Interviewer: What is the target, and where does the binder sit?

Designer: The target is isochorismate synthase from Gammaproteobacteria. A 72-residue minibinder lies against a site made of strands, a helix and nearby loops. All structures and binding outcomes here are computed predictions, not measurements.

Interviewer: The target sequence is: MEIELAQEIDCQEIINNLRLQNAGGYHFSLPLPDGSILLGASPELLIRKHGDLIHSQPLAGSICRHSDIEQDRVHAGQLFDSDKDLREHRMVVDDIQHHLSPHCHYLHVPDAPSLLSTDTMWHLSTSIRGELRQPETSVIQLACLLHPTPALCGTPTAAARRLIAELEPYDRGVFSGIVGWCDANGDGEWAIAIRCGIVRHKSVRFFAGAGIVEGSEPQKEWEEVTGKLGTMLRAFGLQTESV

The starting binder is: MFHYFIVRFLDDDGKITKIERYRIPAPDENGENAGAPEAYFRVRNSKGWKFIALFMTYGDDRNNPKYRLIRA

Predicted structure:
Amino acid sequence: MEIELAQEIDCQEIINNLRLQNAGGYHFSLPLPDGSILLGASPELLIRKHGDLIHSQPLAGSICRHSDIEQDRVHAGQLFDSDKDLREHRMVVDDIQHHLSPHCHYLHVPDAPSLLSTDTMWHLSTSIRGELRQPETSVIQLACLLHPTPALCGTPTAAARRLIAELEPYDRGVFSGIVGWCDANGDGEWAIAIRCGIVRHKSVRFFAGAGIVEGSEPQKEWEEVTGKLGTMLRAFGLQTESV
Amino acid sequence: MFHYFIVRFLDDDGKITKIERYRIPAPDENGENAGAPEAYFRVRNSKGWKFIALFMTYGDDRNNPKYRLIRA
Repeated sequence: MEIELAQEIDCQEIINNLRLQNAGGYHFSLPLPDGSILLGASPELLIRKHGDLIHSQPLAGSICRHSDIEQDRVHAGQLFDSDKDLREHRMVVDDIQHHLSPHCHYLHVPDAPSLLSTDTMWHLSTSIRGELRQPETSVIQLACLLHPTPALCGTPTAAARRLIAELEPYDRGVFSGIVGWCDANGDGEWAIAIRCGIVRHKSVRFFAGAGIVEGSEPQKEWEEVTGKLGTMLRAFGLQTESV
Repeated sequence: MFHYFIVRFLDDDGKITKIERYRIPAPDENGENAGAPEAYFRVRNSKGWKFIALFMTYGDDRNNPKYRLIRA
């Protein structure tokens, strides 16, 4: 989705709105080489490292929030009872455990997911924590082991690649990427580059992610895309109706 | 498979000193070469500064000469 506004976009105002809306999220504002700015508030931690301590919090499986409290509870229950969403979530958790376990002398992986909420979405969430065998293992090394997860690639990836190819070269790279930092000690924090957009002057392009996979339920896919766009639209003062 | 990076190196004051683009072979199933990006970034960052990066699995052009190929 691309939108042109009446006046120059104040990226600091947008980031402030994202922080207010998404207090538990991973906020980023990143200048790109062409003079545009990638900004967003990701709910999904790929990997964090501080010394020997690591944390990963995959979010796979989601459903829109509802403004009516009773319907919102129904939506949360539907997600938690969804065999397809639970299986997809398990694939992501198992992949992360597989890649992290050799590097840890302790890794805690909860047996079942929890529900995590944002302003617009419910997510299946698993908080994976561990202790590295070698504290000198850097966060970027861990990120390279984990990225991409099964949820980021989608199935089939051919349709995702065609949509990506229709974007500007660096815009094509942002879809299903990660954003993060690494310091001199190899510590850092890496989030999935979702719930984001690219801003240039008066224009903004939003990326929502999930709506291009084949073999999925089309109605459910459209509902997820709409809910995910809601994060950025609200930050710009552009509201979407609840689904 | 390649990992594609747009990397910003930060000095001690938090200012961006340079922006680089890399294409680096992804780690194999055993995690071989997973440390290669950090090693190459540190060599090109003589001050050992912090970096902020956008990391992509899907580049805009796998043969694009704008991405510097770094061997693992």

How do they meet?

Designer: The binder's third strand pairs with a target strand, with backbone hydrogen bonds from binder F51, A53 and F55 to target C182, G180 and I178. The binder's first strand and helix cover target I140 and C144, while its I6, R8 and R21 lie by target P31 and P33.

Interviewer: Rate the binder change L54P: does it help, hurt or do nothing?

Designer: It hurts predicted binding badly. Binder L54, in the third strand, rests against target L38, and with proline no reliable binding arrangement emerges. Proline lacks a backbone NH and probably distorts the pairing strand.

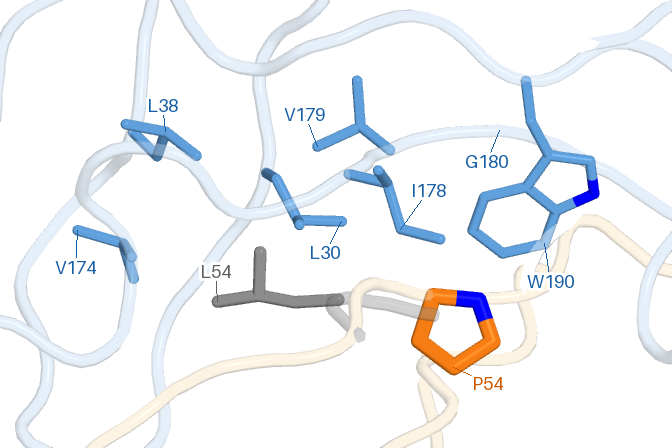
L54P, with the old side chain gray, the new one orange, and target residues including L38, I178 and W190 blue. In every panel, a dashed line is a polar contact in that particular model; some don't hold up in repeat predictions, and the text doesn't count them.

Interviewer: Is M1E neutral for binding?

Designer: No, it is predicted to be very detrimental. The binder's first residue only grazes target P148, yet the glutamate version cannot be placed with confidence. So slight a contact doesn't explain the loss.

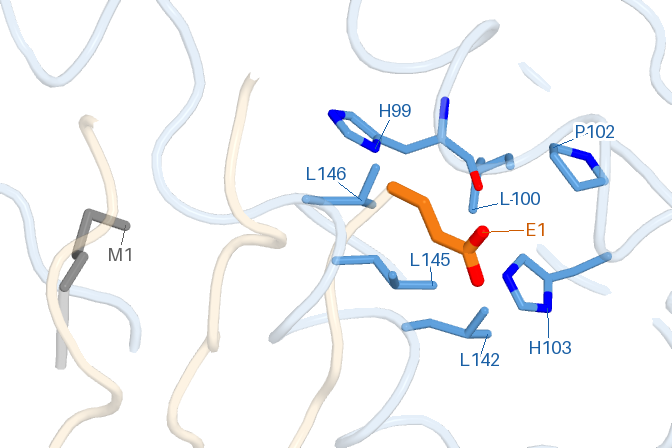
M1E laid onto the earlier pose, near target H99, L142 and L145.

Interviewer: Does M1R bind worse than the best design so far?

Designer: Yes, far worse than the start, by prediction. Again a light touch on target P148 gives way to an uncertain placement. Both charges fail, so the sign of the charge seems not to be the cause.

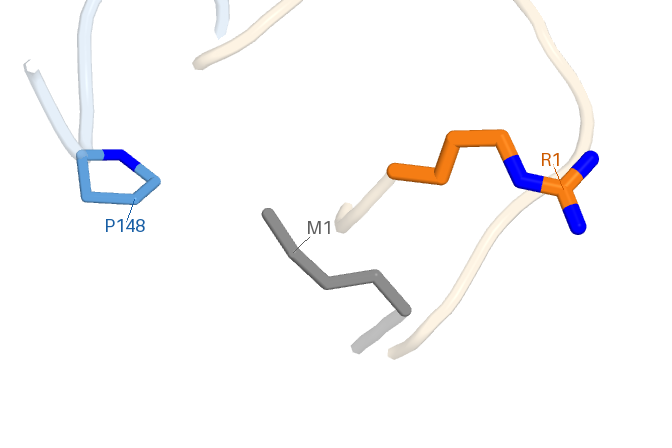
M1R laid onto the earlier pose, beside target P148.

Interviewer: With F5Q, is binding tightened or loosened?

Designer: Greatly loosened, by the look of the prediction. F5, on the binder's first strand, lies against target I140, and glutamine leaves no dependable pose. A polar amide is probably a poor partner for that hydrophobic surface.

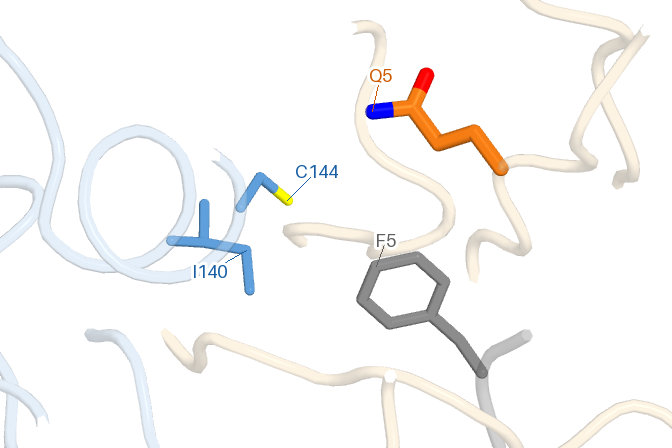
F5Q laid onto the earlier pose, with target I140 and C144.

Interviewer: Evaluate the effect of R21Y on affinity.

Designer: There is no discernible predicted effect, so the start remains the best design so far. Either residue on the binder's second strand leans on target P33, suggesting that this contact needs no charge.

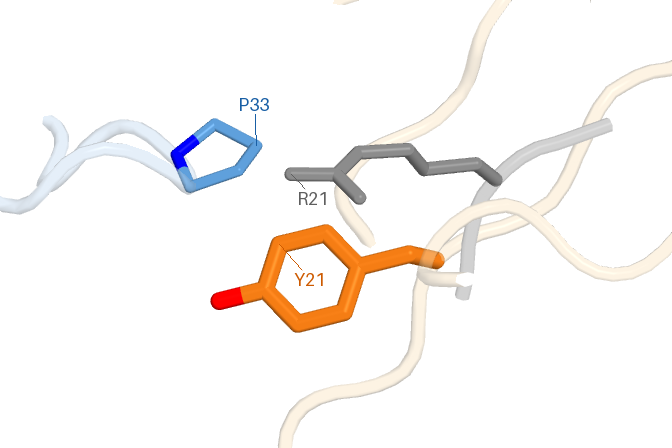
R21Y beside target P33.

Interviewer: How would you rate W49F?

Designer: It helps predicted binding greatly and is carried forward. Tryptophan in this binder loop has no consistent partner, whereas phenylalanine brushes target C182, D183 and A184. Binder F5 also loses target I140. The smaller ring may fit more easily, but these contacts hardly explain so large a gain.

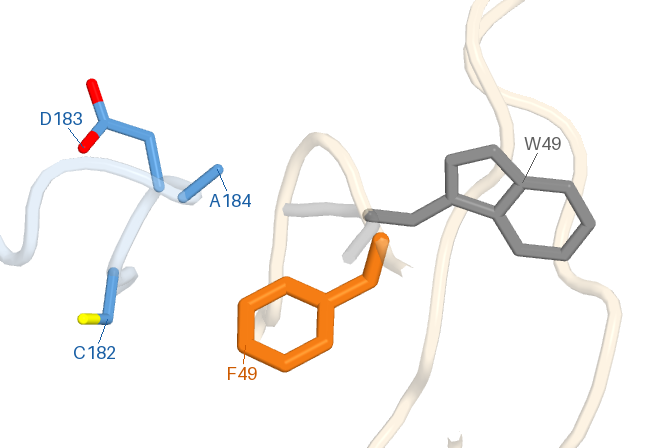
W49F with target C182, D183 and A184.

Interviewer: Is L54Y a neutral change?

Designer: No, it is strongly detrimental to modelled binding. Binder L54 now lightly touches a largely hydrophobic patch including target L30, I178 and W190. Tyrosine presses on L30 and hydrogen-bonds to the target's P31 backbone, while binder R8 loses L30. The larger ring may crowd this spot despite its new bond.

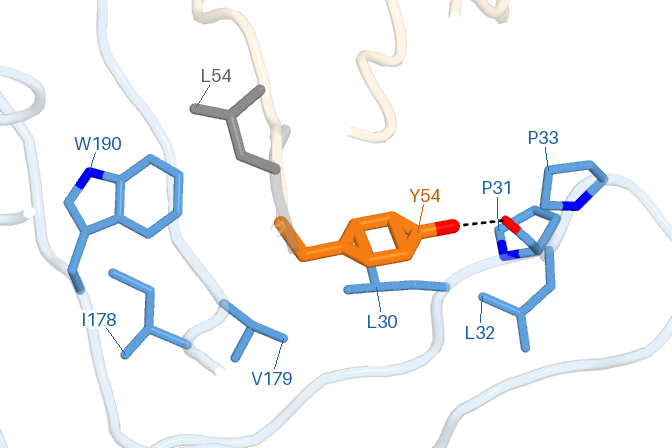
L54Y among target L30, P31, I178 and W190.

Interviewer: Is the binder worse after H3I?

Designer: Yes, it is expected to bind far worse. H3, on the binder's first strand, sits against target C144 and hydrogen-bonds to the backbone of target H147. Isoleucine yields no trustworthy pose, perhaps because a branched side chain fits poorly where a flat ring lies.

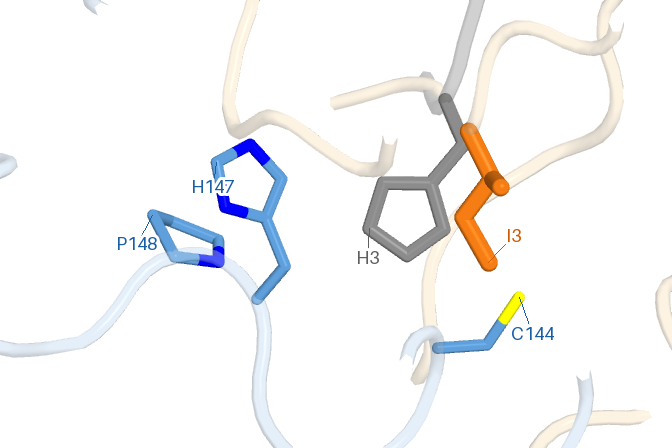
H3I laid onto the earlier pose, with target C144, H147 and P148.

Interviewer: Does R62L tighten or loosen binding?

Designer: It tightens it in the prediction, and is kept alongside W49F. Arginine in this binder loop makes no lasting contact, while leucine reaches target A165, plausibly adding a small hydrophobic patch.

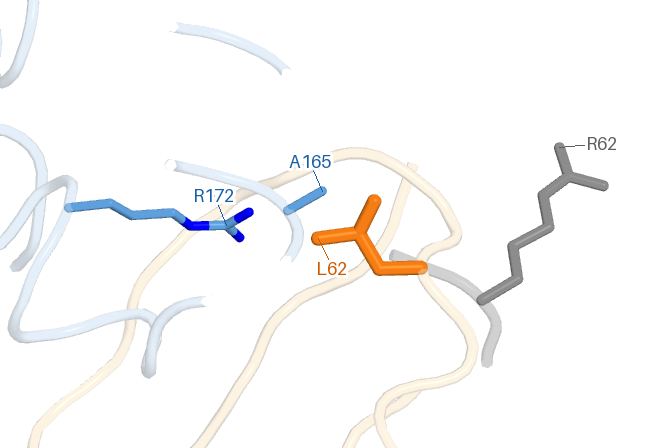
R62L with target A165 and R172.

Interviewer: What does F55T do to affinity?

Designer: Predicted affinity decreases. F55, in the binder's pairing strand, covers target V174 and G177. Threonine instead contacts target I178 and hydrogen-bonds to its backbone, and contacts along the binder's helix rearrange. Those bonds apparently don't repay the loss of the ring in this setting.

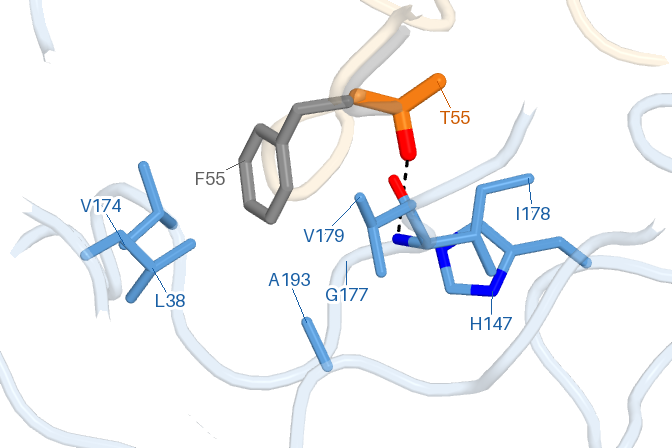
F55T with target V174, G177 and I178.

Interviewer: Rate Y40F+F51K+F55T.

Designer: The combination helps predicted binding greatly, and all three changes are kept. In the binder's helix, F40 meets target I140, where tyrosine had no regular partner. In its third strand, K51 lies along target W181, which phenylalanine only skimmed, and T55 trades target V174 and G177 for light contacts around L38 and I178. The binder shifts, bringing its I16 and I19 onto target P31. F55T hurts alone, so context seems to matter, but no single change can take the credit.

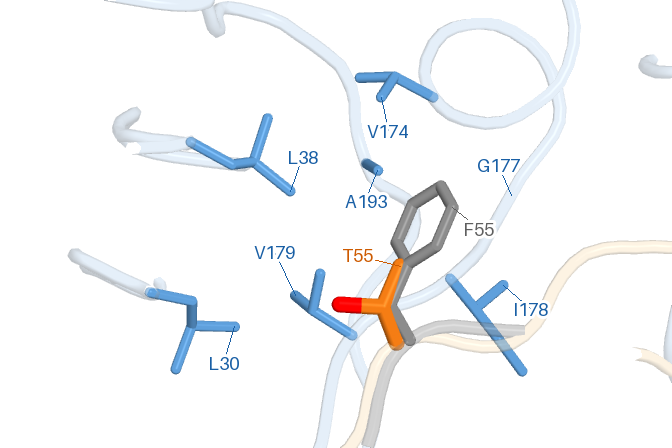
F55T within the combined design, with target L30, L38, I178 and V179.

Interviewer: Is I19M+P37T+F40M neutral?

Designer: No, it is very detrimental to computed binding. On the binder's second strand, M19 keeps target P31 and adds P33. In its helix, T37 loses proline's contact with target C144 and only grazes Q141. Binder M40 leaves target I140 for a patch including S138, C182 and G186, which binder F41 loses. Methionine may displace its neighbour, though the three effects can't be separated.

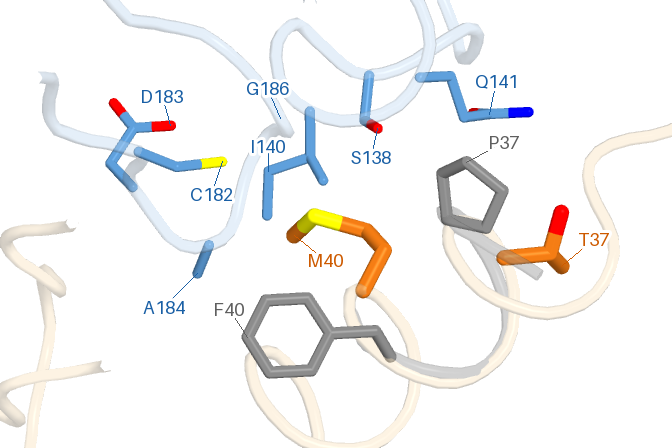
F40M and P37T, with the old binder laid onto the new pose, near target S138, I140, Q141 and C182.

Interviewer: Does R8F bind worse than the best design so far?

Designer: No, it is predicted to bind about the same, and isn't kept. R8, on the binder's first strand, rests on target L30 and P31 and hydrogen-bonds to the P31 backbone. Phenylalanine preserves only the packing, which suggests the bond is dispensable.

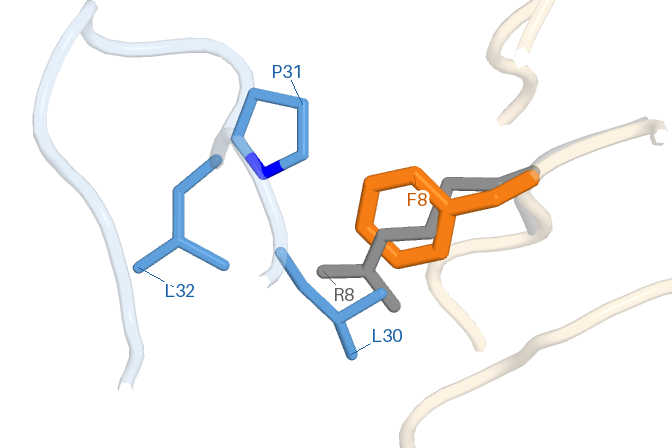
R8F with target L30, P31 and L32.

Interviewer: With R8E, is binding tighter or looser?

Designer: Much looser, going by the prediction. Glutamate holds neither target L30 nor P31, the binder moves, and its I16 and I19 also leave P31. A shorter, negatively charged side chain probably can't supply the packing that arginine and phenylalanine both offer.

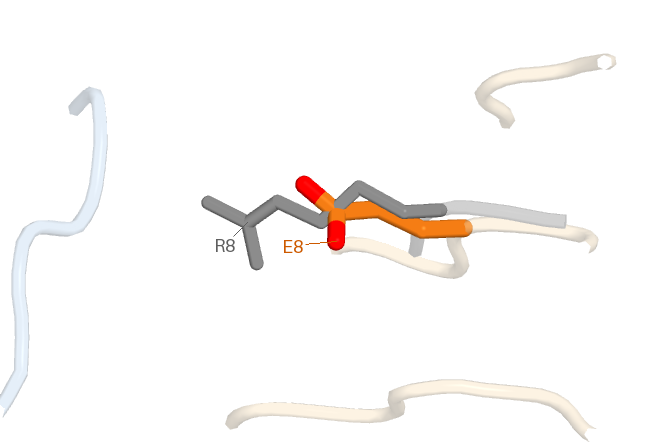
R8E, with the old binder laid onto the new pose and no target residue close enough to draw.

Interviewer: Evaluate R44L for affinity.

Designer: Predicted affinity increases, and the change is kept. This binder helix position switches from brushing target C182, D183 and A184 to brushing I140. Binder F5, E38 and F49 gain contacts with target C144, Q141 and D183, respectively. Leucine may help the helix settle against the hydrophobic surface.

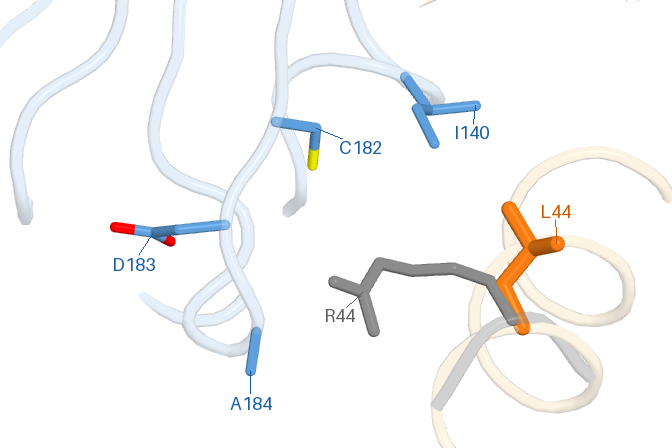
R44L with target I140, C182, D183 and A184.

Interviewer: Does H3F+T57Y+Y58L help, hurt or do nothing?

Designer: It is predicted to be neutral, and isn't adopted. Binder F3 keeps target C144 but loses the bond to H147. On the binder's third strand, Y57 makes fuller contact with target G173 and V174, while L58 retains target P148. The changes may each be harmless, or gains and losses may cancel.

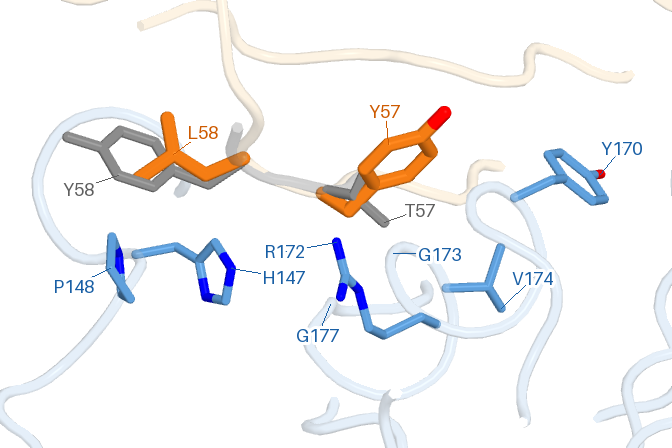
T57Y and Y58L with target P148, G173 and V174.

Interviewer: Which design comes out best overall?

Designer: The one carrying Y40F+R44L+W49F+F51K+F55T+R62L, which has a confidently modelled interface and is predicted to bind far better than the start.

Its sequence is: MFHYFIVRFLDDDGKITKIERYRIPAPDENGENAGAPEAFFRVLNSKGFKKIALTMTYGDDLNNPKYRLIRA

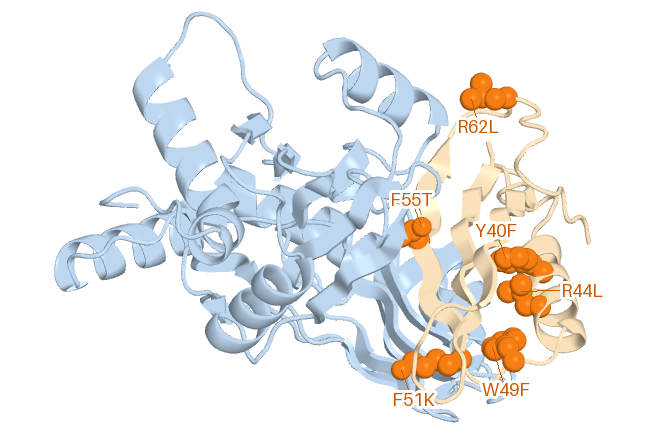
The final complex, with the target pale blue, the binder pale orange, and side chains that differ from the start as orange spheres.

Interviewer: What does this target want from a binder?

Designer: The predictions favor a paired strand flanked by hydrophobic packing. Binder I52, L54 and M56 now make the backbone bonds to target C182, G180 and I178, one position along from the starting partners. Binder F5, F40 and L54 cover target I140, with P37 on target Q141 and C144, and F41 on target S138 and C182.

On the binder, they favor a ring at position 3, a side chain at 8 that can cover target L30 and P31, phenylalanine at 49, and leucine at 44 and 62. F40, K51 and T55 are supported only as a set. They argue against proline or tyrosine at 54, glutamine at 5, isoleucine at 3, glutamate at 8, a charged side chain at 1, and the combination I19M+P37T+F40M.